# Mutating an antibody Fv against a Selenomonas ruminantium FCP1 homology domain

The starting design is an antibody Fv that sits against helices and loops of an FCP1 homology domain-containing protein from Selenomonas ruminantium. All structures and binding effects here are computed, and none is measured.

Target: MKVIFLDVDGVLNSAQDGYSIRLKTDSHLKLLQYIVKETGAKIVLSSSWRIGFTPASKNLLARFKEYGLELMDCTPELSSVCRGDEIRKWLNDTECIVENFVILDDEANMAEFTEKNLVQTDTNVGLQEKEATKCIKMLNA

Starting design: VH: QVQLQESGAELVRPGASVKLSCKASGYIFTNSAINWVKQRPGQGLEWIGNIYPKDGDTNYNQKFKDKATLTVDKSSNTAYIQLSSPTSEDSAVYYCTRLTIVKSYWGQGTTLTVSA VL: DIQLTQSPALMSASPGEKVTMTCSASSSVLFMYWYQQKPRSSPKPWIYLTSNLRSGVPARFSGSGSGTSYSLTISSMEAEDAATYYCQQDDDDPWTFGGGTKLELK

Numbering is sequential along each chain and follows no antibody scheme. CDR-H3 supplies much of the interface: heavy Ile101 nestles among target Leu45, Arg50, Ser57, Leu61 and Leu71, while heavy Arg98 and Lys103 form salt bridges with target Glu77 and Asp73, respectively. The light chain lies along the target helix bearing Lys58, Leu61 and Lys65.

Each mutant is built on and compared with the template, meaning the best design so far.

## Light Asp91→Ser

Light Asp91, in CDR-L3, only grazes target Lys58. In the Ser mutant, the predicted hold on the target is about the same, so the template stays. Serine is equally peripheral, suggesting that the charge contributes little.

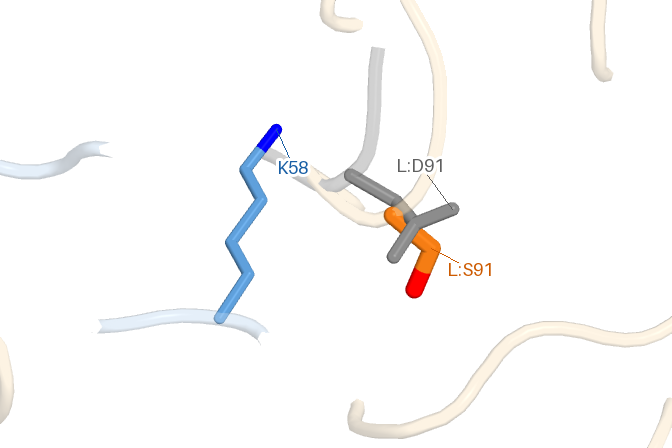
Light Asp91→Ser beside target Lys58, with the old side chain in gray, the new one in orange and the target in blue. These views use one predicted model apiece and draw its polar contacts as dashes; a bond that most other predictions lack is treated as absent in the text.

## Light Phe31→Leu

Light Phe31, in CDR-L1, rests against target Leu61 and Lys65. Leucine is expected to weaken binding and is not kept. The mutant cannot be placed reliably, but a flat ring may cover this helix surface better than a branched chain.

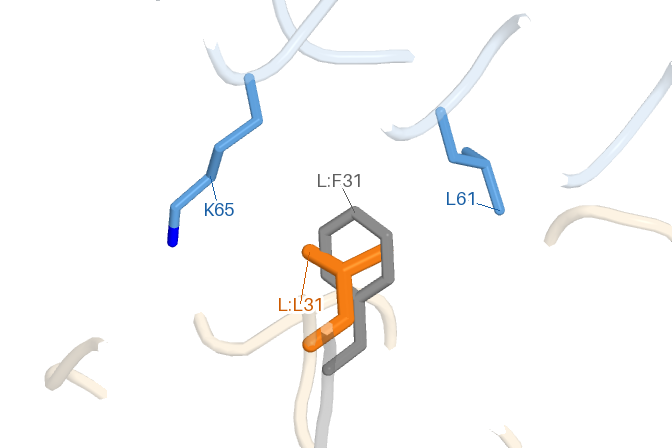
Light Phe31→Leu with target Leu61 and Lys65.

## Heavy Thr100→Val, Val102→Arg and Lys103→Tyr

In CDR-H3, heavy Thr100 brushes target Phe53, heavy Val102 contacts target Leu71, Asp73 and Cys74, and heavy Lys103 pairs with target Asp73. Calculations indicate that the three mutations together strongly disfavor complex formation, so the template stands.

No dependable pose emerges. Removing a salt bridge or crowding arginine into valine's space could hurt, but no single mutation can be blamed.

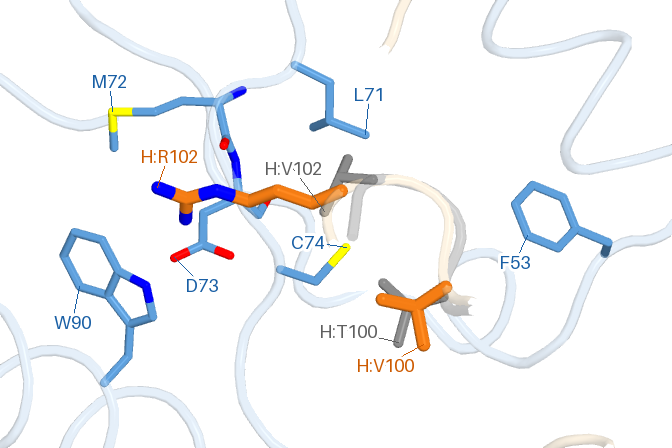
Heavy Val102→Arg and Thr100→Val, overlaid on the template's pose, with target Phe53, Leu71, Met72, Asp73, Cys74 and Trp90.

## Light Tyr33→Ala

Light Tyr33, in CDR-L1, just reaches target Phe53. When it becomes alanine, predicted binding should stay about level, and the template keeps tyrosine. Alanine makes no consistent contact, so the ring seems to add little in this setting.

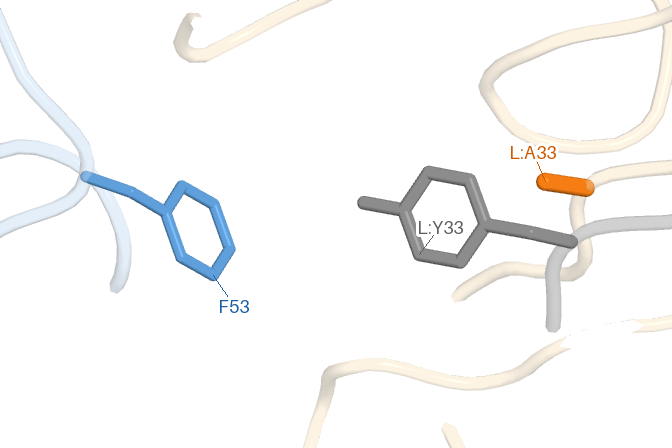
Light Tyr33→Ala with target Phe53.

## Light Asp90→Phe

Light Asp90, in CDR-L3, hydrogen-bonds through its backbone to target Lys58. In the Phe mutant, the modelled hold is far stronger, and this becomes the template.

The new ring settles against target Phe53, as does light Tyr33. Heavy Ile101 gains a backbone hydrogen bond with target Arg50 and trades contact with target Leu45 for Cys74. Heavy Ile28 and Asn31 lose their packing against target Glu77 and Ile51, respectively. An aromatic cluster around target Phe53 probably buries that ring better than a carboxylate can, and may help reseat CDR-H3.

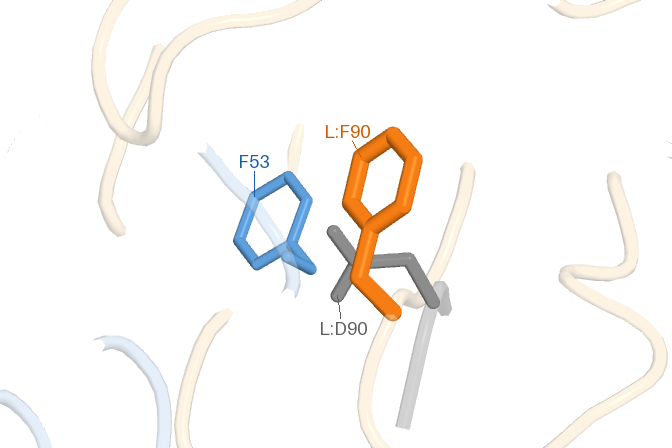
Light Asp90→Phe with target Phe53.

## Heavy Ile101→Leu

Heavy Ile101 now touches target Arg50, Phe53, Leu61, Leu71 and Cys74. Leucine is expected to weaken binding, so isoleucine stays.

Leucine preserves the backbone bond to target Arg50 but exchanges target Cys74 for Ser57, while heavy Lys103 regains a salt bridge to target Asp73 that the template lacks. Since the two side chains are isomers, shape is the likely cause.

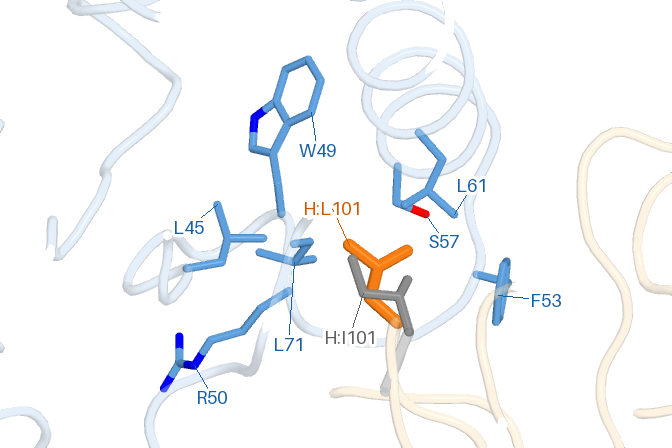
Heavy Ile101→Leu with target Leu45, Trp49, Arg50, Phe53, Ser57, Leu61 and Leu71.

## Light Phe90→Asn

Light Phe90 lies against target Phe53. Calculations indicate that asparagine disfavors the complex, and it is dropped.

Asparagine still touches target Phe53, but light Tyr33 and heavy Ile101 no longer pack there, and the latter shifts from target Cys74 back to Leu45 and Ser57. This resembles the starting arrangement, suggesting that the phenyl ring organizes its neighbors.

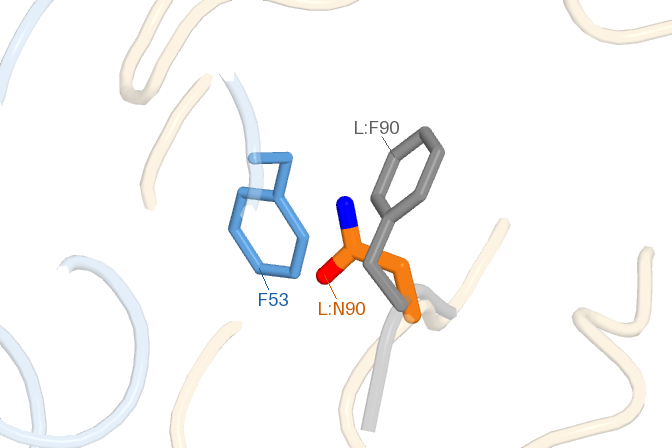
Light Phe90→Asn with target Phe53.

## Light Leu49→Val

Light Leu49, in CDR-L2, contacts target Leu61 and Leu71. When valine replaces it, predicted binding should weaken sharply, so leucine remains.

Valine, one carbon shorter, makes no steady contact, and heavy Ile101 loses target Phe53 and Cys74. Leucine's reach appears necessary to cover this hydrophobic patch.

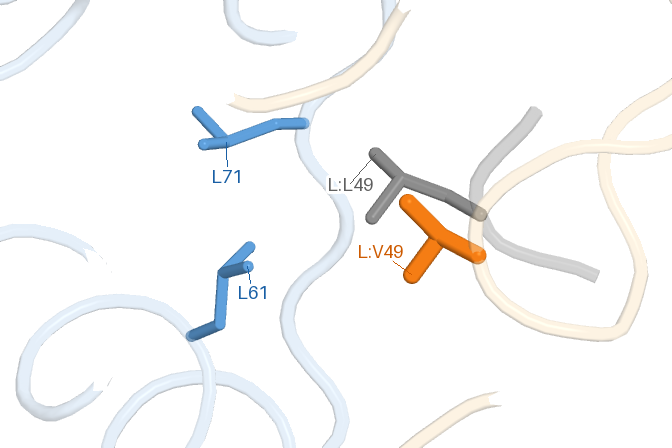
Light Leu49→Val with target Leu61 and Leu71.

## Light Phe31→Tyr

Light Phe31 still leans on target Leu61 and Lys65. In the Tyr mutant, the computed hold is stronger, making it the new template.

Tyrosine keeps both contacts. Together with the leucine result, this suggests a preference for an aromatic ring, though the contacts do not explain the hydroxyl's benefit.

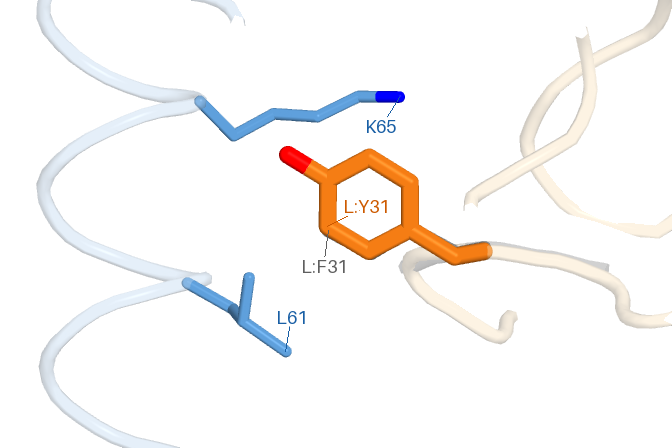
Light Phe31→Tyr with target Leu61 and Lys65.

## Heavy Ile101→Phe

Heavy Ile101 occupies its largely nonpolar pocket with its backbone bonded to target Arg50. Phenylalanine is expected to weaken binding greatly and is not carried forward.

The ring additionally reaches target Leu45, Ser57 and Leu60. However, the bond to target Arg50 disappears, along with the backbone bond between heavy Leu99 and target Gly52, and light Tyr33 leaves target Phe53. The extra bulk probably pushes the loop out of register.

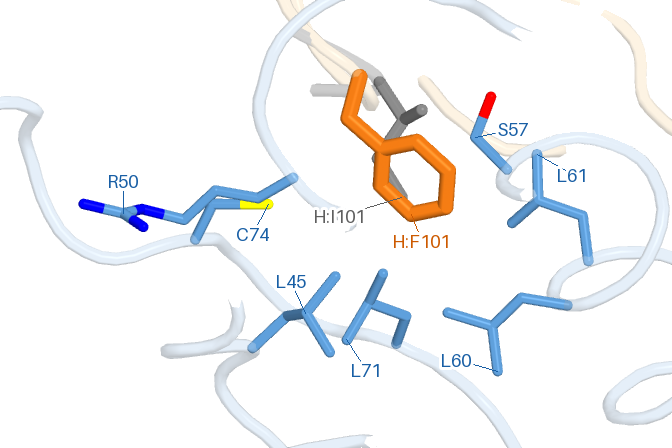
Heavy Ile101→Phe with target Leu45, Arg50, Ser57, Leu60, Leu61, Leu71 and Cys74.

## Heavy Thr100→Asp

Heavy Thr100 skims target Arg50 through Phe53. Calculations indicate that aspartate is roughly neutral toward complex formation, leaving the template unchanged.

Aspartate contacts target Ile51 and Gly52 and hydrogen-bonds to the latter's backbone. Meanwhile, heavy Leu99 and Ile101 lose their backbone bonds to the target, so gains and losses plausibly cancel.

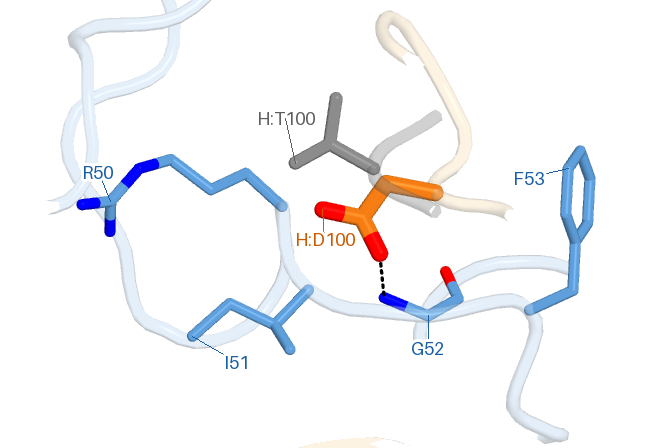
Heavy Thr100→Asp with target Arg50, Ile51, Gly52 and Phe53.

## Heavy Ile101→Pro

Heavy Ile101 supplies both pocket packing and the backbone bond to target Arg50. With proline there, modelled binding should weaken, and the template stays.

Proline touches only target Gly52 and Phe53, and the backbone bonds to target Arg50 and Gly52 vanish. Its short ring and missing amide hydrogen likely suit neither of isoleucine's roles.

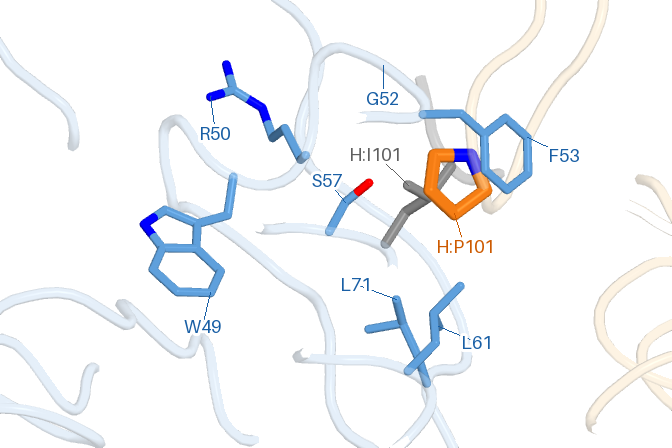
Heavy Ile101→Pro with target Trp49, Arg50, Gly52, Phe53, Ser57, Leu61 and Leu71.

## Heavy Ile101→Glu

The partners of heavy Ile101 include target Leu61, Leu71 and Cys74. In the Glu mutant, the predicted hold is weaker, so isoleucine is retained.

Glutamate hydrogen-bonds to target Ser57 and the Phe53 backbone, but gives up target Arg50, Leu71 and Cys74. These polar bonds probably cannot repay the lost packing and the cost of desolvating a charge.

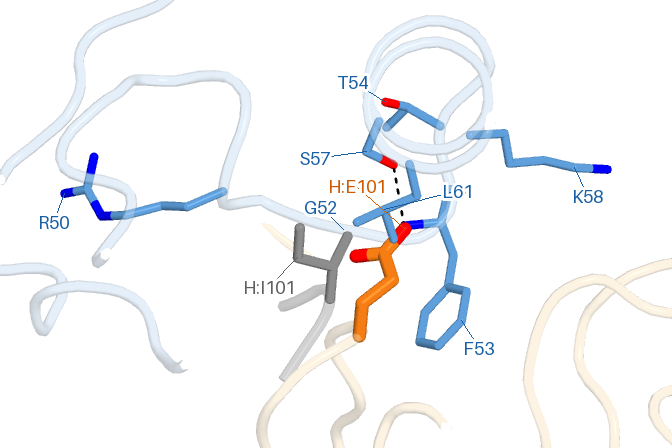
Heavy Ile101→Glu with target Arg50, Gly52, Phe53, Thr54, Ser57, Lys58 and Leu61.

## Heavy Leu99→Tyr, Thr100→Asp and Val102→Thr

Heavy Leu99 touches target Phe53 and shares a backbone bond with target Gly52. Heavy Thr100 grazes that same loop, and heavy Val102 rests on target Asp73 and Cys74. Together, the mutations are expected to improve binding, and all three enter the template.

Tyrosine and threonine preserve their predecessors' contacts. Aspartate adds packing against target Ile51 and a hydrogen bond to the target Gly52 backbone, although it approaches the like-charged target Glu77. Unlike with heavy Thr100→Asp alone, the flanking backbone bonds survive. That may explain the gain, but the credit belongs to the combination.

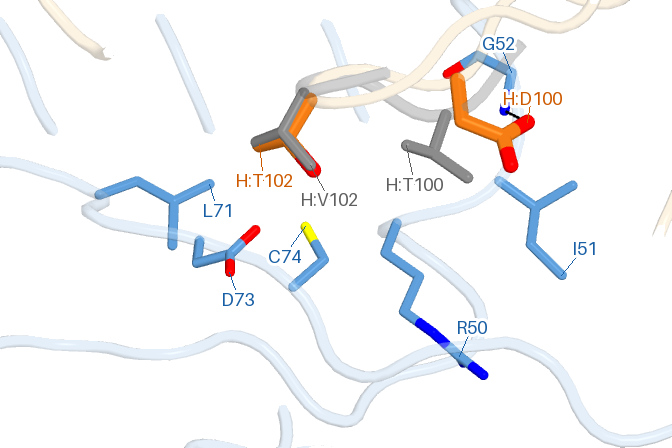
Heavy Thr100→Asp and Val102→Thr with target Arg50, Ile51, Gly52, Leu71, Asp73 and Cys74.

## The final design and what the target wants

The best design overall: VH: QVQLQESGAELVRPGASVKLSCKASGYIFTNSAINWVKQRPGQGLEWIGNIYPKDGDTNYNQKFKDKATLTVDKSSNTAYIQLSSPTSEDSAVYYCTRYDITKSYWGQGTTLTVSA VL: DIQLTQSPALMSASPGEKVTMTCSASSSVLYMYWYQQKPRSSPKPWIYLTSNLRSGVPARFSGSGSGTSYSLTISSMEAEDAATYYCQQFDDDPWTFGGGTKLELK

It carries light Phe31→Tyr and Asp90→Phe, plus heavy Leu99→Tyr, Thr100→Asp and Val102→Thr. Its interface is modelled confidently, and its predicted binding is far better than the starting design's.

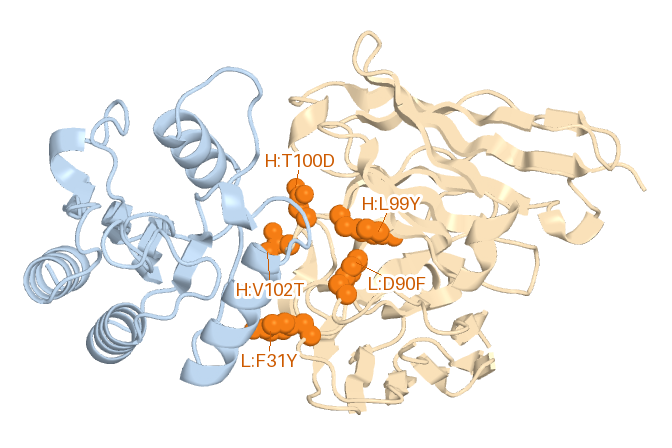
The final complex, with the target in pale blue, the binder in pale orange and the mutated side chains as orange spheres.

The predictions favor an aromatic cluster around target Phe53, with phenylalanine at light 90 joined by light Tyr33, light Trp95 and heavy Tyr99. Around target Leu61, they favor isoleucine at heavy 101, leucine at light 49 and a ring at light 31, preferably tyrosine. Polar residues fit at heavy 100 and 102 alongside heavy Tyr99, with the CDR-H3 backbone still bonded to target Arg50 and Gly52. Heavy Arg98 retains its salt bridge to target Glu77, though its contribution is untested.

The predictions argue against shortening light 49, replacing the ring at light 31 with leucine, or using small polar residues at light 90. At heavy 101, different branching, proline, a negative charge and especially aromatic bulk are all disfavored, even when they create new contacts.